# Side-chain replacements in a minibinder for glutathione S-transferase

A loop arginine stands out at this site on a glutathione S-transferase from Pseudomonadota, where it meets a row of acidic side chains on a 77-residue helical minibinder. Nearby lies a patch of aromatic target residues. All structures and binding effects described here are computed, and none is measured.

Target: MKLYYSPGACSLAPHIVLREAGLPHQLLKVDLRRHQLDDGADYYAVNPKGGVPAIAFDDGVVLTEGVALLQYLGDRYAPALLPAGATLERARLHEILNYLSSDYAKAYTPLFYLAEGADRAAAGRPAMAKMAYLDSLLADGRPFILGAQWSVADAYLFALTRWAVDFGIGFDAVPALKAYMARSEARAAVRAALLAEGLGLQFGQG

Starting binder: SLFNIFAVVQMRRAYIRSVRKKGGELAKLSDDELSARFEKELDEAEEEYDSPDDVIEAMFPGDDEAIEELRAFRASQ

Modelled complex:
Amino acid sequence: MKLYYSPGACSLAPHIVLREAGLPHQLLKVDLRRHQLDDGADYYAVNPKGGVPAIAFDDGVVLTEGVALLQYLGDRYAPALLPAGATLERARLHEILNYLSSDYAKAYTPLFYLAEGADRAAAGRPAMAKMAYLDSLLADGRPFILGAQWSVADAYLFALTRWAVDFGIGFDAVPALKAYMARSEARAAVRAALLAEGLGLQFGQG
Amino acid sequence: SLFNIFAVVQMRRAYIRSVRKKGGELAKLSDDELSARFEKELDEAEEEYDSPDDVIEAMFPGDDEAIEELRAFRASQ
Repeated sequence: MKLYYSPGACSLAPHIVLREAGLPHQLLKVDLRRHQLDDGADYYAVNPKGGVPAIAFDDGVVLTEGVALLQYLGDRYAPALLPAGATLERARLHEILNYLSSDYAKAYTPLFYLAEGADRAAAGRPAMAKMAYLDSLLADGRPFILGAQWSVADAYLFALTRWAVDFGIGFDAVPALKAYMARSEARAAVRAALLAEGLGLQFGQG
Repeated sequence: SLFNIFAVVQMRRAYIRSVRKKGGELAKLSDDELSARFEKELDEAEEEYDSPDDVIEAMFPGDDEAIEELRAFRASQ
């Protein structure tokens, strides 16, 4: 299967899942400004919406949207990475994945499009508010966002929360989330994904 | 592109700041207008140069502070 990605974008989440599940894959880098692959091919021919992630499977199917990809990869290839279908536990997965895609990722929009004269601290406040909520969920001592077991939701939470570091948002007010990020970054599959995307560690060995 | 999405965000902000620091007619443009000019100039620089350092120097002539800031940011990635 082929994962279409951009370094450090939302595509890092399905990339991490591919490595956690030990799934053979190719990485194809997308220039999101030009909508081109490294060989100059038109990326709109792969995904008419122009975004990442996208996965082309060996049977020719192309699936898009990070939340859909995470659940399909789990259900199809790695059922230990998400709760069984038709359960409250699966509904809790849907709940957090929707929060991550619709509220948390969107909260970073002011930082991606920050005007030069705009207050950077004000542009960071929406993301900081979402980080505070996620910190409150993690404050009960759970190692992962859904509880005791790592799931596809942790791949997405990790990928999005790296954006906070990329934009210079401090973690002093969110200590449980900070510890969670250090634990997530210490995972072998996460480190392999970061290395393959040319990304550095943000939390180190902590 | 030679730059990831986060580097482009930092470069855009530095570009607008650099243009306004220099003053003149360009400094009177809106942030949206300067952002559009940044995108065009970055595309042109990437057509002419094949290294990130050369592109950054071309985009920020005479602004050593901006050049150093962007190089340090990329090194931290």

Each mutant is made from, and compared with, the template, meaning the best design so far. Replacements are always in the binder.

1. The first mutant combines Arg12→Glu, Arg13→Ala and Gln77→Leu. Arg12 grazes target Phe112, Arg13 lies against target Leu114 near the like-charged Arg120, and Gln77 brushes target Asp166 and Gly200. The mutant ranks lower and has no reliable binding pose. Lost packing along helix 1 may contribute, but the three effects cannot be separated.

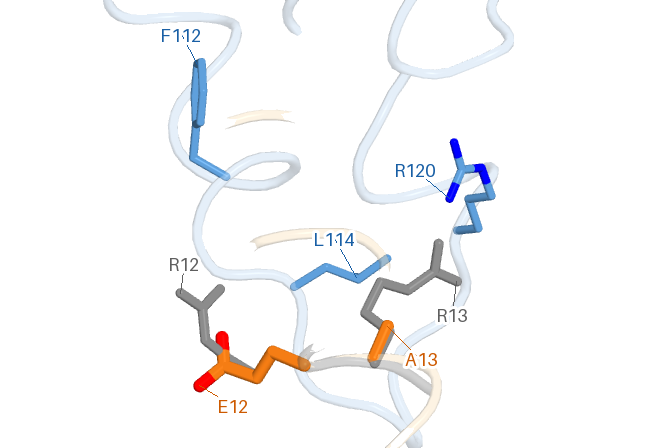
Arg13→Ala and Arg12→Glu are overlaid on the earlier pose, with old side chains gray, new ones orange, and target Phe112, Leu114 and Arg120 blue. The close-ups each come from a single predicted structure, whose polar contacts are dashed; the text goes by what most predictions agree on, which may be fewer bonds.

2. Gln10→Asn, Asp31→Phe and Ala72→Glu follow. Gln10 lightly touches target Arg120 and Phe167, binder Asp31 skims target Ala115 and Glu116, and Ala72 has no persistent contact. The ranking is essentially unchanged, so the template stays. Phe31 packs against target Glu116, which gains a salt bridge to binder Arg20 but loses binder Arg17. These exchanges may roughly cancel.

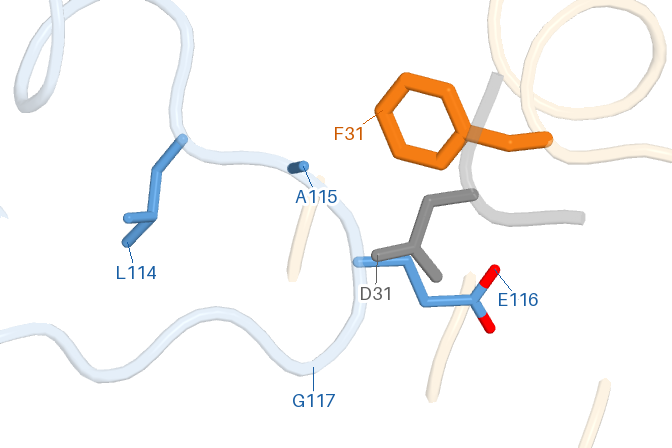
Asp31→Phe is shown beside target residues Leu114 through Gly117.

3. In Arg13→Leu with Glu39→Asp, one original residue rests on target Leu114, while the other forms a salt bridge and a backbone hydrogen bond with target Arg33. This mutant ranks level with the template and is not kept. Leu13 preserves the packing and Asp39 both polar interactions, suggesting that a shorter acid suffices. Removing the positive charge near target Arg120 brings no net gain in this pairing.

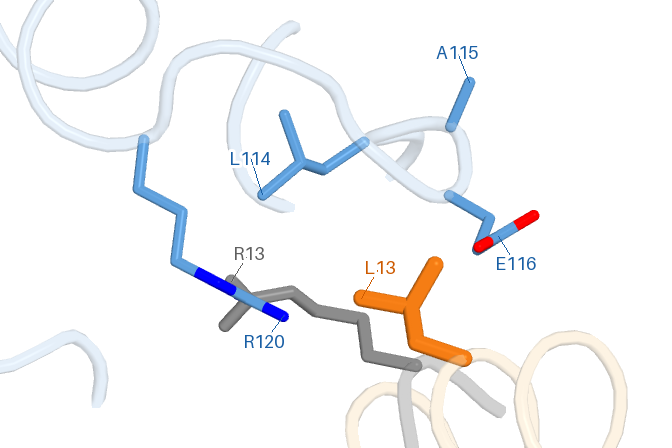
Arg13→Leu appears with target Leu114, Ala115, Glu116 and Arg120.

4. Phe6→Tyr is paired with Ile16→Leu. Phe6 nestles among target Gly8, Phe112, Trp163, Asp166 and Phe167, and Ile16 leans on target Glu116. The pair ranks lower, with no dependable placement on the target. An added hydroxyl may suit the largely nonpolar pocket poorly, although the altered branching at position 16 could also matter.

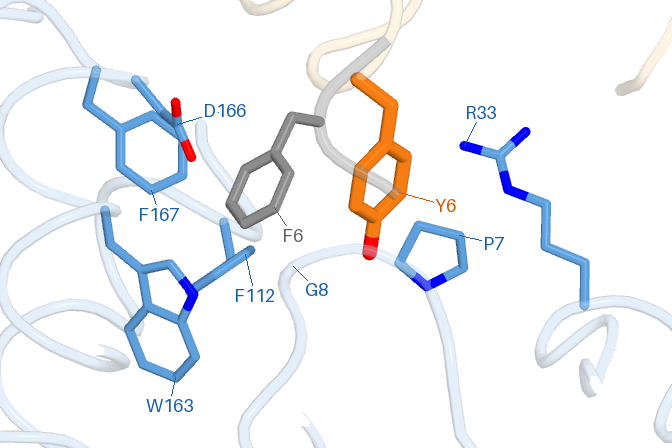
Phe6→Tyr is drawn among target residues including Gly8, Phe112, Trp163 and Phe167.

5. Val9→Lys and Leu42→Ala alter residues that pack against target Phe112 and Arg33, respectively. The result ranks lower, and its binding mode is uncertain. Lysine plausibly brings too much length and charge to an aromatic surface, while alanine would offer the arginine less support.

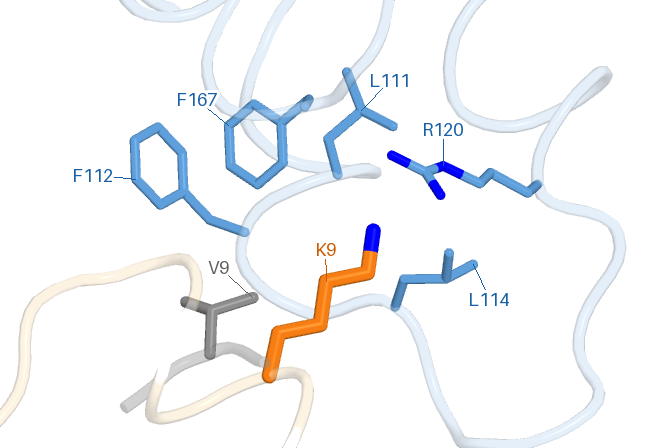
Val9→Lys is shown near target Leu111, Phe112 and Phe167.

6. The next replacements are Ser1→Arg and Arg12→Met. Ser1 makes a backbone hydrogen bond with target Asp31, and Arg12 sits at the edge of target Phe112. Their mutant ranks lower and yields no trustworthy complex. Both mutants lacking Arg12 share this fate, hinting at a role that its light contact does not explain, though neither isolates it.

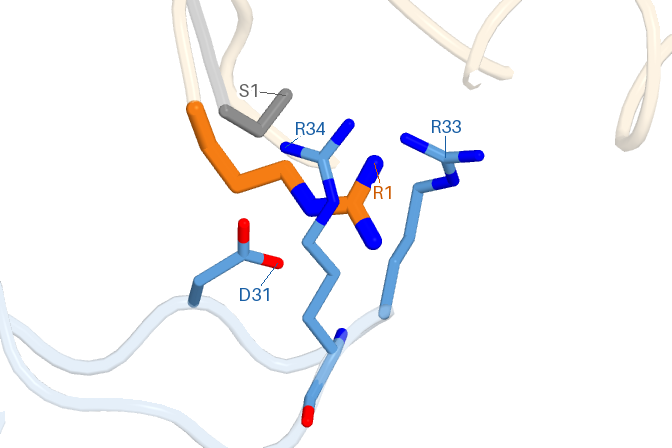
Ser1→Arg is superimposed on the earlier pose beside target Asp31, Arg33 and Arg34.

7. Lys22→Ala, Ser35→Asp and Arg37→Lys affect residues without lasting target contacts. The mutant ranks about the same, leaving the template in place. The new side chains also stay clear of the target, which probably accounts for the indifference.

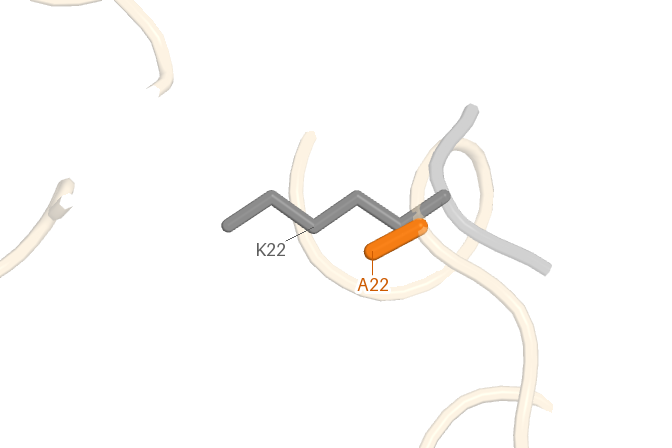
Lys22→Ala is shown with no target residue close enough to draw.

8. Val8→Tyr, Glu46→Ile and Gln77→Trp come together. Val8 packs against target Arg33, Glu46 forms salt bridges with target Arg33 and Arg34, and Gln77 lies at the fringe near target Asp166. This combination ranks lower, without a credible pose. Isoleucine cannot pair with the arginines, a likely cost, and either large aromatic could add crowding.

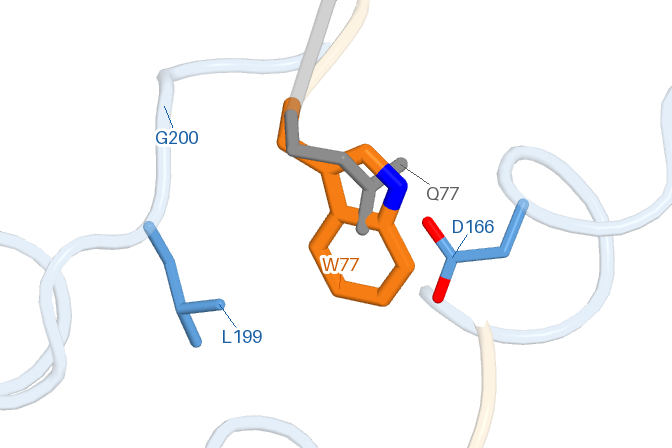
Q77 of the binder, replaced in Gln77→Trp, is drawn with target Asp166, Leu199 and Gly200.

9. Phe6→Met, Val9→Tyr and Glu39→Ile involve the two residues on target Phe112 and an acidic partner of target Arg33. The mutant ranks lower than the template, and its position is unresolved. Loss of the salt bridge, a more flexible pocket residue and extra bulk at position 9 are all possible causes.

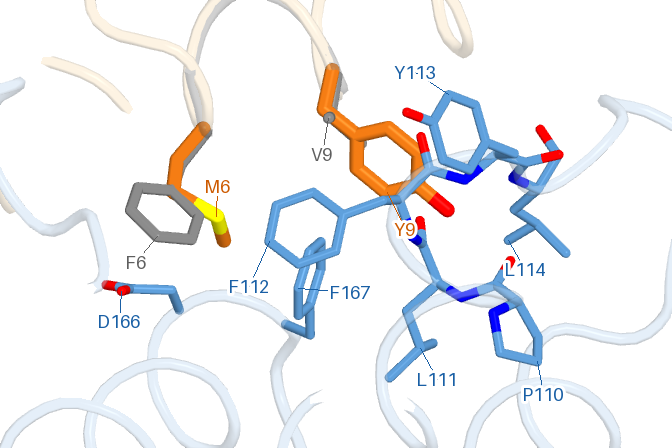
Phe6→Met and Val9→Tyr are laid onto the earlier pose near target Phe112, Leu114 and Phe167.

10. Gln10→Glu and Arg13→Tyr change the residues around target Arg120, which Gln10 brushes and Arg13 approaches while resting on target Leu114. The mutant ranks higher and becomes the template. Glu10 forms a salt bridge with Arg120, and Tyr13 keeps the Leu114 contact without a repelling charge. Since Leu13 also removed that charge without net benefit, the salt bridge or the aromatic ring probably adds something.

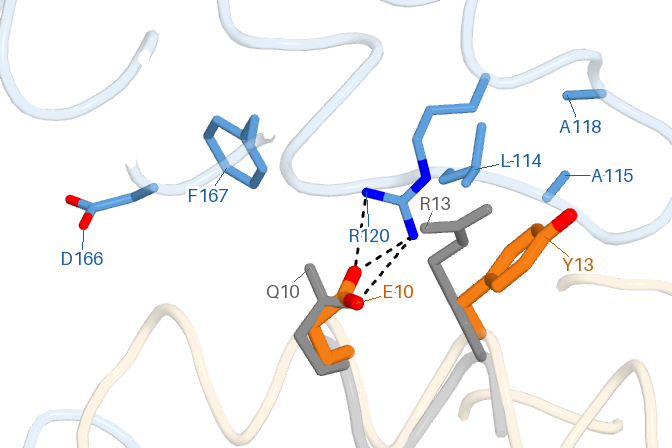
Arg13→Tyr and Gln10→Glu are shown with target Leu114, Ala118, Arg120 and Phe167.

11. Phe6→Ile and Ile16→Thr are applied to the pocket residue and to the neighbor of target Glu116. The ranking holds steady, and neither is carried forward. Ile6 retains target Phe112, Asp166 and Phe167 but loses Gly8 and Trp163, while Thr16 stays on Glu116. New packing by binder Asn4 on target Pro7, and by binder Ile5 on target Gly8 and Phe112, may compensate. The pocket thus appears not to require a ring.

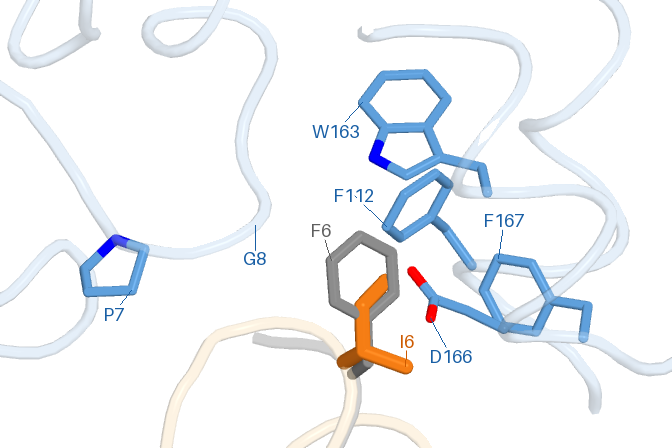
Phe6→Ile appears among target Gly8, Phe112, Trp163, Asp166 and Phe167.

12. Ile16→Met accompanies Glu47→Pro. Ile16 contacts target Glu116, whereas Glu47 has no regular partner on the target. The mutant ranks lower. Met16 leaves Glu116 and only grazes target Leu114, and Pro47 remains away from the interface. Poorer packing could be responsible, as could proline's tendency to disrupt a helix.

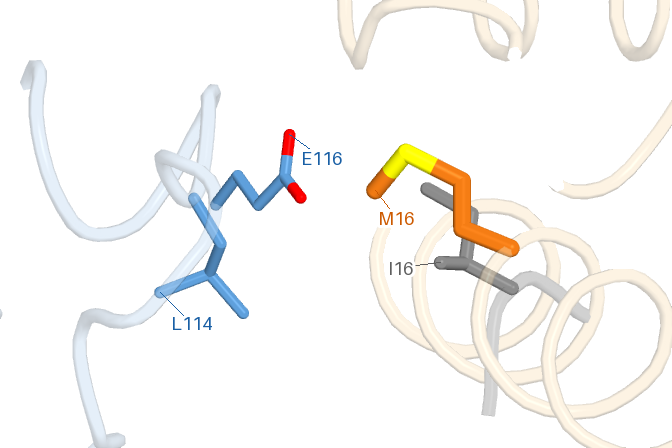
Ile16→Met is drawn beside target Leu114 and Glu116.

13. This mutant carries Val9→Ala, Ile16→Val and Ser35→Val. In the template, Val9 touches target Phe112 and Phe167, Ile16 touches target Glu116, and Ser35 makes no stable contact. It ranks far higher, and all three replacements enter the template. Ala9 keeps both aromatic partners, Val16 packs on target Leu114 and Ala118, and Val35 also reaches Leu114. Binder Tyr13 gains packing on Ala118 and a hydrogen bond to the backbone of target Pro110. Smaller side chains may let helix 1 settle closer as nonpolar groups enclose Leu114, although no single replacement can be credited.

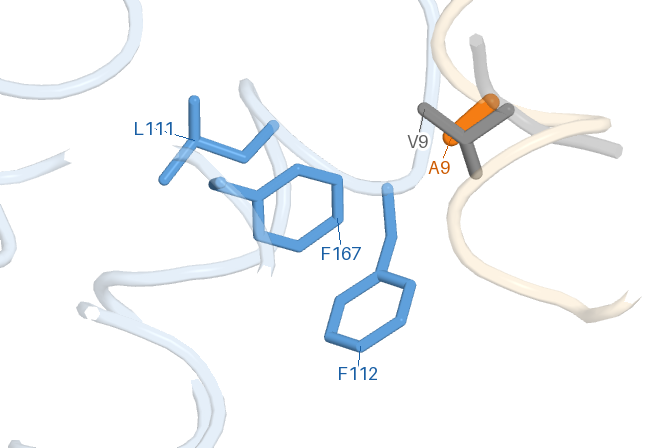
Val9→Ala is shown against target Leu111, Phe112 and Phe167.

14. Ala7→Gln and Asp53→Glu lie in helices 1 and 3, where neither original residue consistently meets the target. The mutant ranks higher and takes over as the template. The new residues make no regular target contacts either, so the contacts leave the gain unexplained.

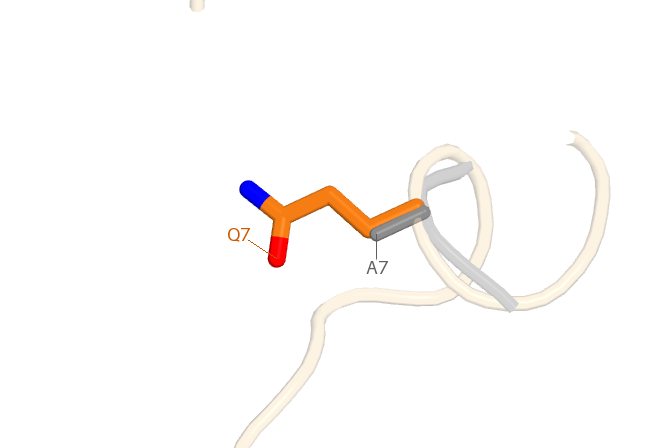
Ala7→Gln is pictured with no target residue within drawing range.

15. Ile5→Met is combined with Phe73→Arg. Ile5 packs on target Ala9 and Phe112, and Phe73 lightly touches target Asp166 and Phe167. The mutant ranks far lower and is set aside. Met5 additionally reaches target Trp163, but Arg73 puts a positive charge near target Arg120. Binder Phe6 loses target Gly8, Arg12 loses target Leu114, and Tyr13 loses its hydrogen bond to target Pro110. Repulsion, the longer methionine, or both may displace helix 1.

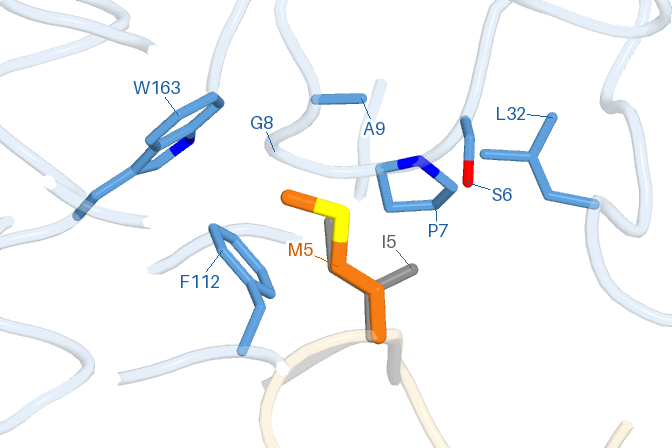
Ile5→Met is drawn with target residues including Gly8, Ala9, Phe112 and Trp163.

The best design overall is mutant 14, which ranks far higher than the start and has a confidently predicted interface. It carries Ala7→Gln, Val9→Ala, Gln10→Glu, Arg13→Tyr, Ile16→Val, Ser35→Val and Asp53→Glu.

Final binder: SLFNIFQVAEMRYAYVRSVRKKGGELAKLSDDELVARFEKELDEAEEEYDSPEDVIEAMFPGDDEAIEELRAFRASQ

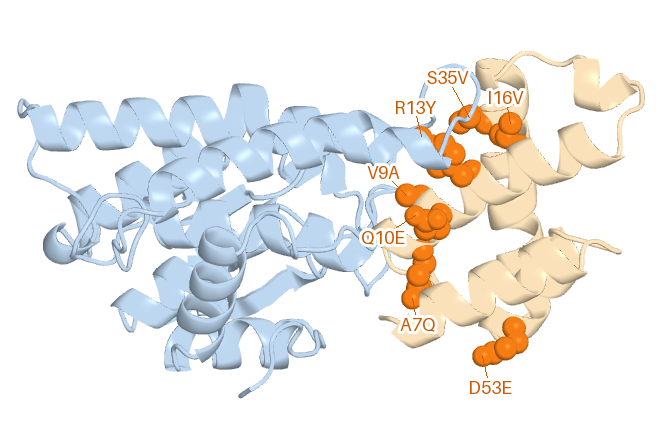
The final complex shows the target in pale blue, the binder in pale orange, and side chains that differ from the start as orange spheres.

The predictions favor a binder that fits the target's aromatic patch with nonpolar residues: Ile5, Phe6 (isoleucine is tolerated) and a small Ala9. Around target Leu114 they favor Val16 and Val35, together with Arg12 and Tyr13, which both hydrogen-bond to the target backbone. At position 16, mutants with β-branched residues fare better than those with leucine or methionine.

The target's arginines are best matched by acids: binder Glu10 for Arg120, Glu39 or Asp39 for Arg33, and Asp43 and Glu46 for both Arg33 and Arg34, with binder Val8 and Leu42 packing on Arg33. Although every mutant combines replacements, the predictions argue against bulk or charge at position 9, positive charge near target Arg120, replacing Arg12, proline in helix 2, and exchanging the interface acids for hydrophobic residues.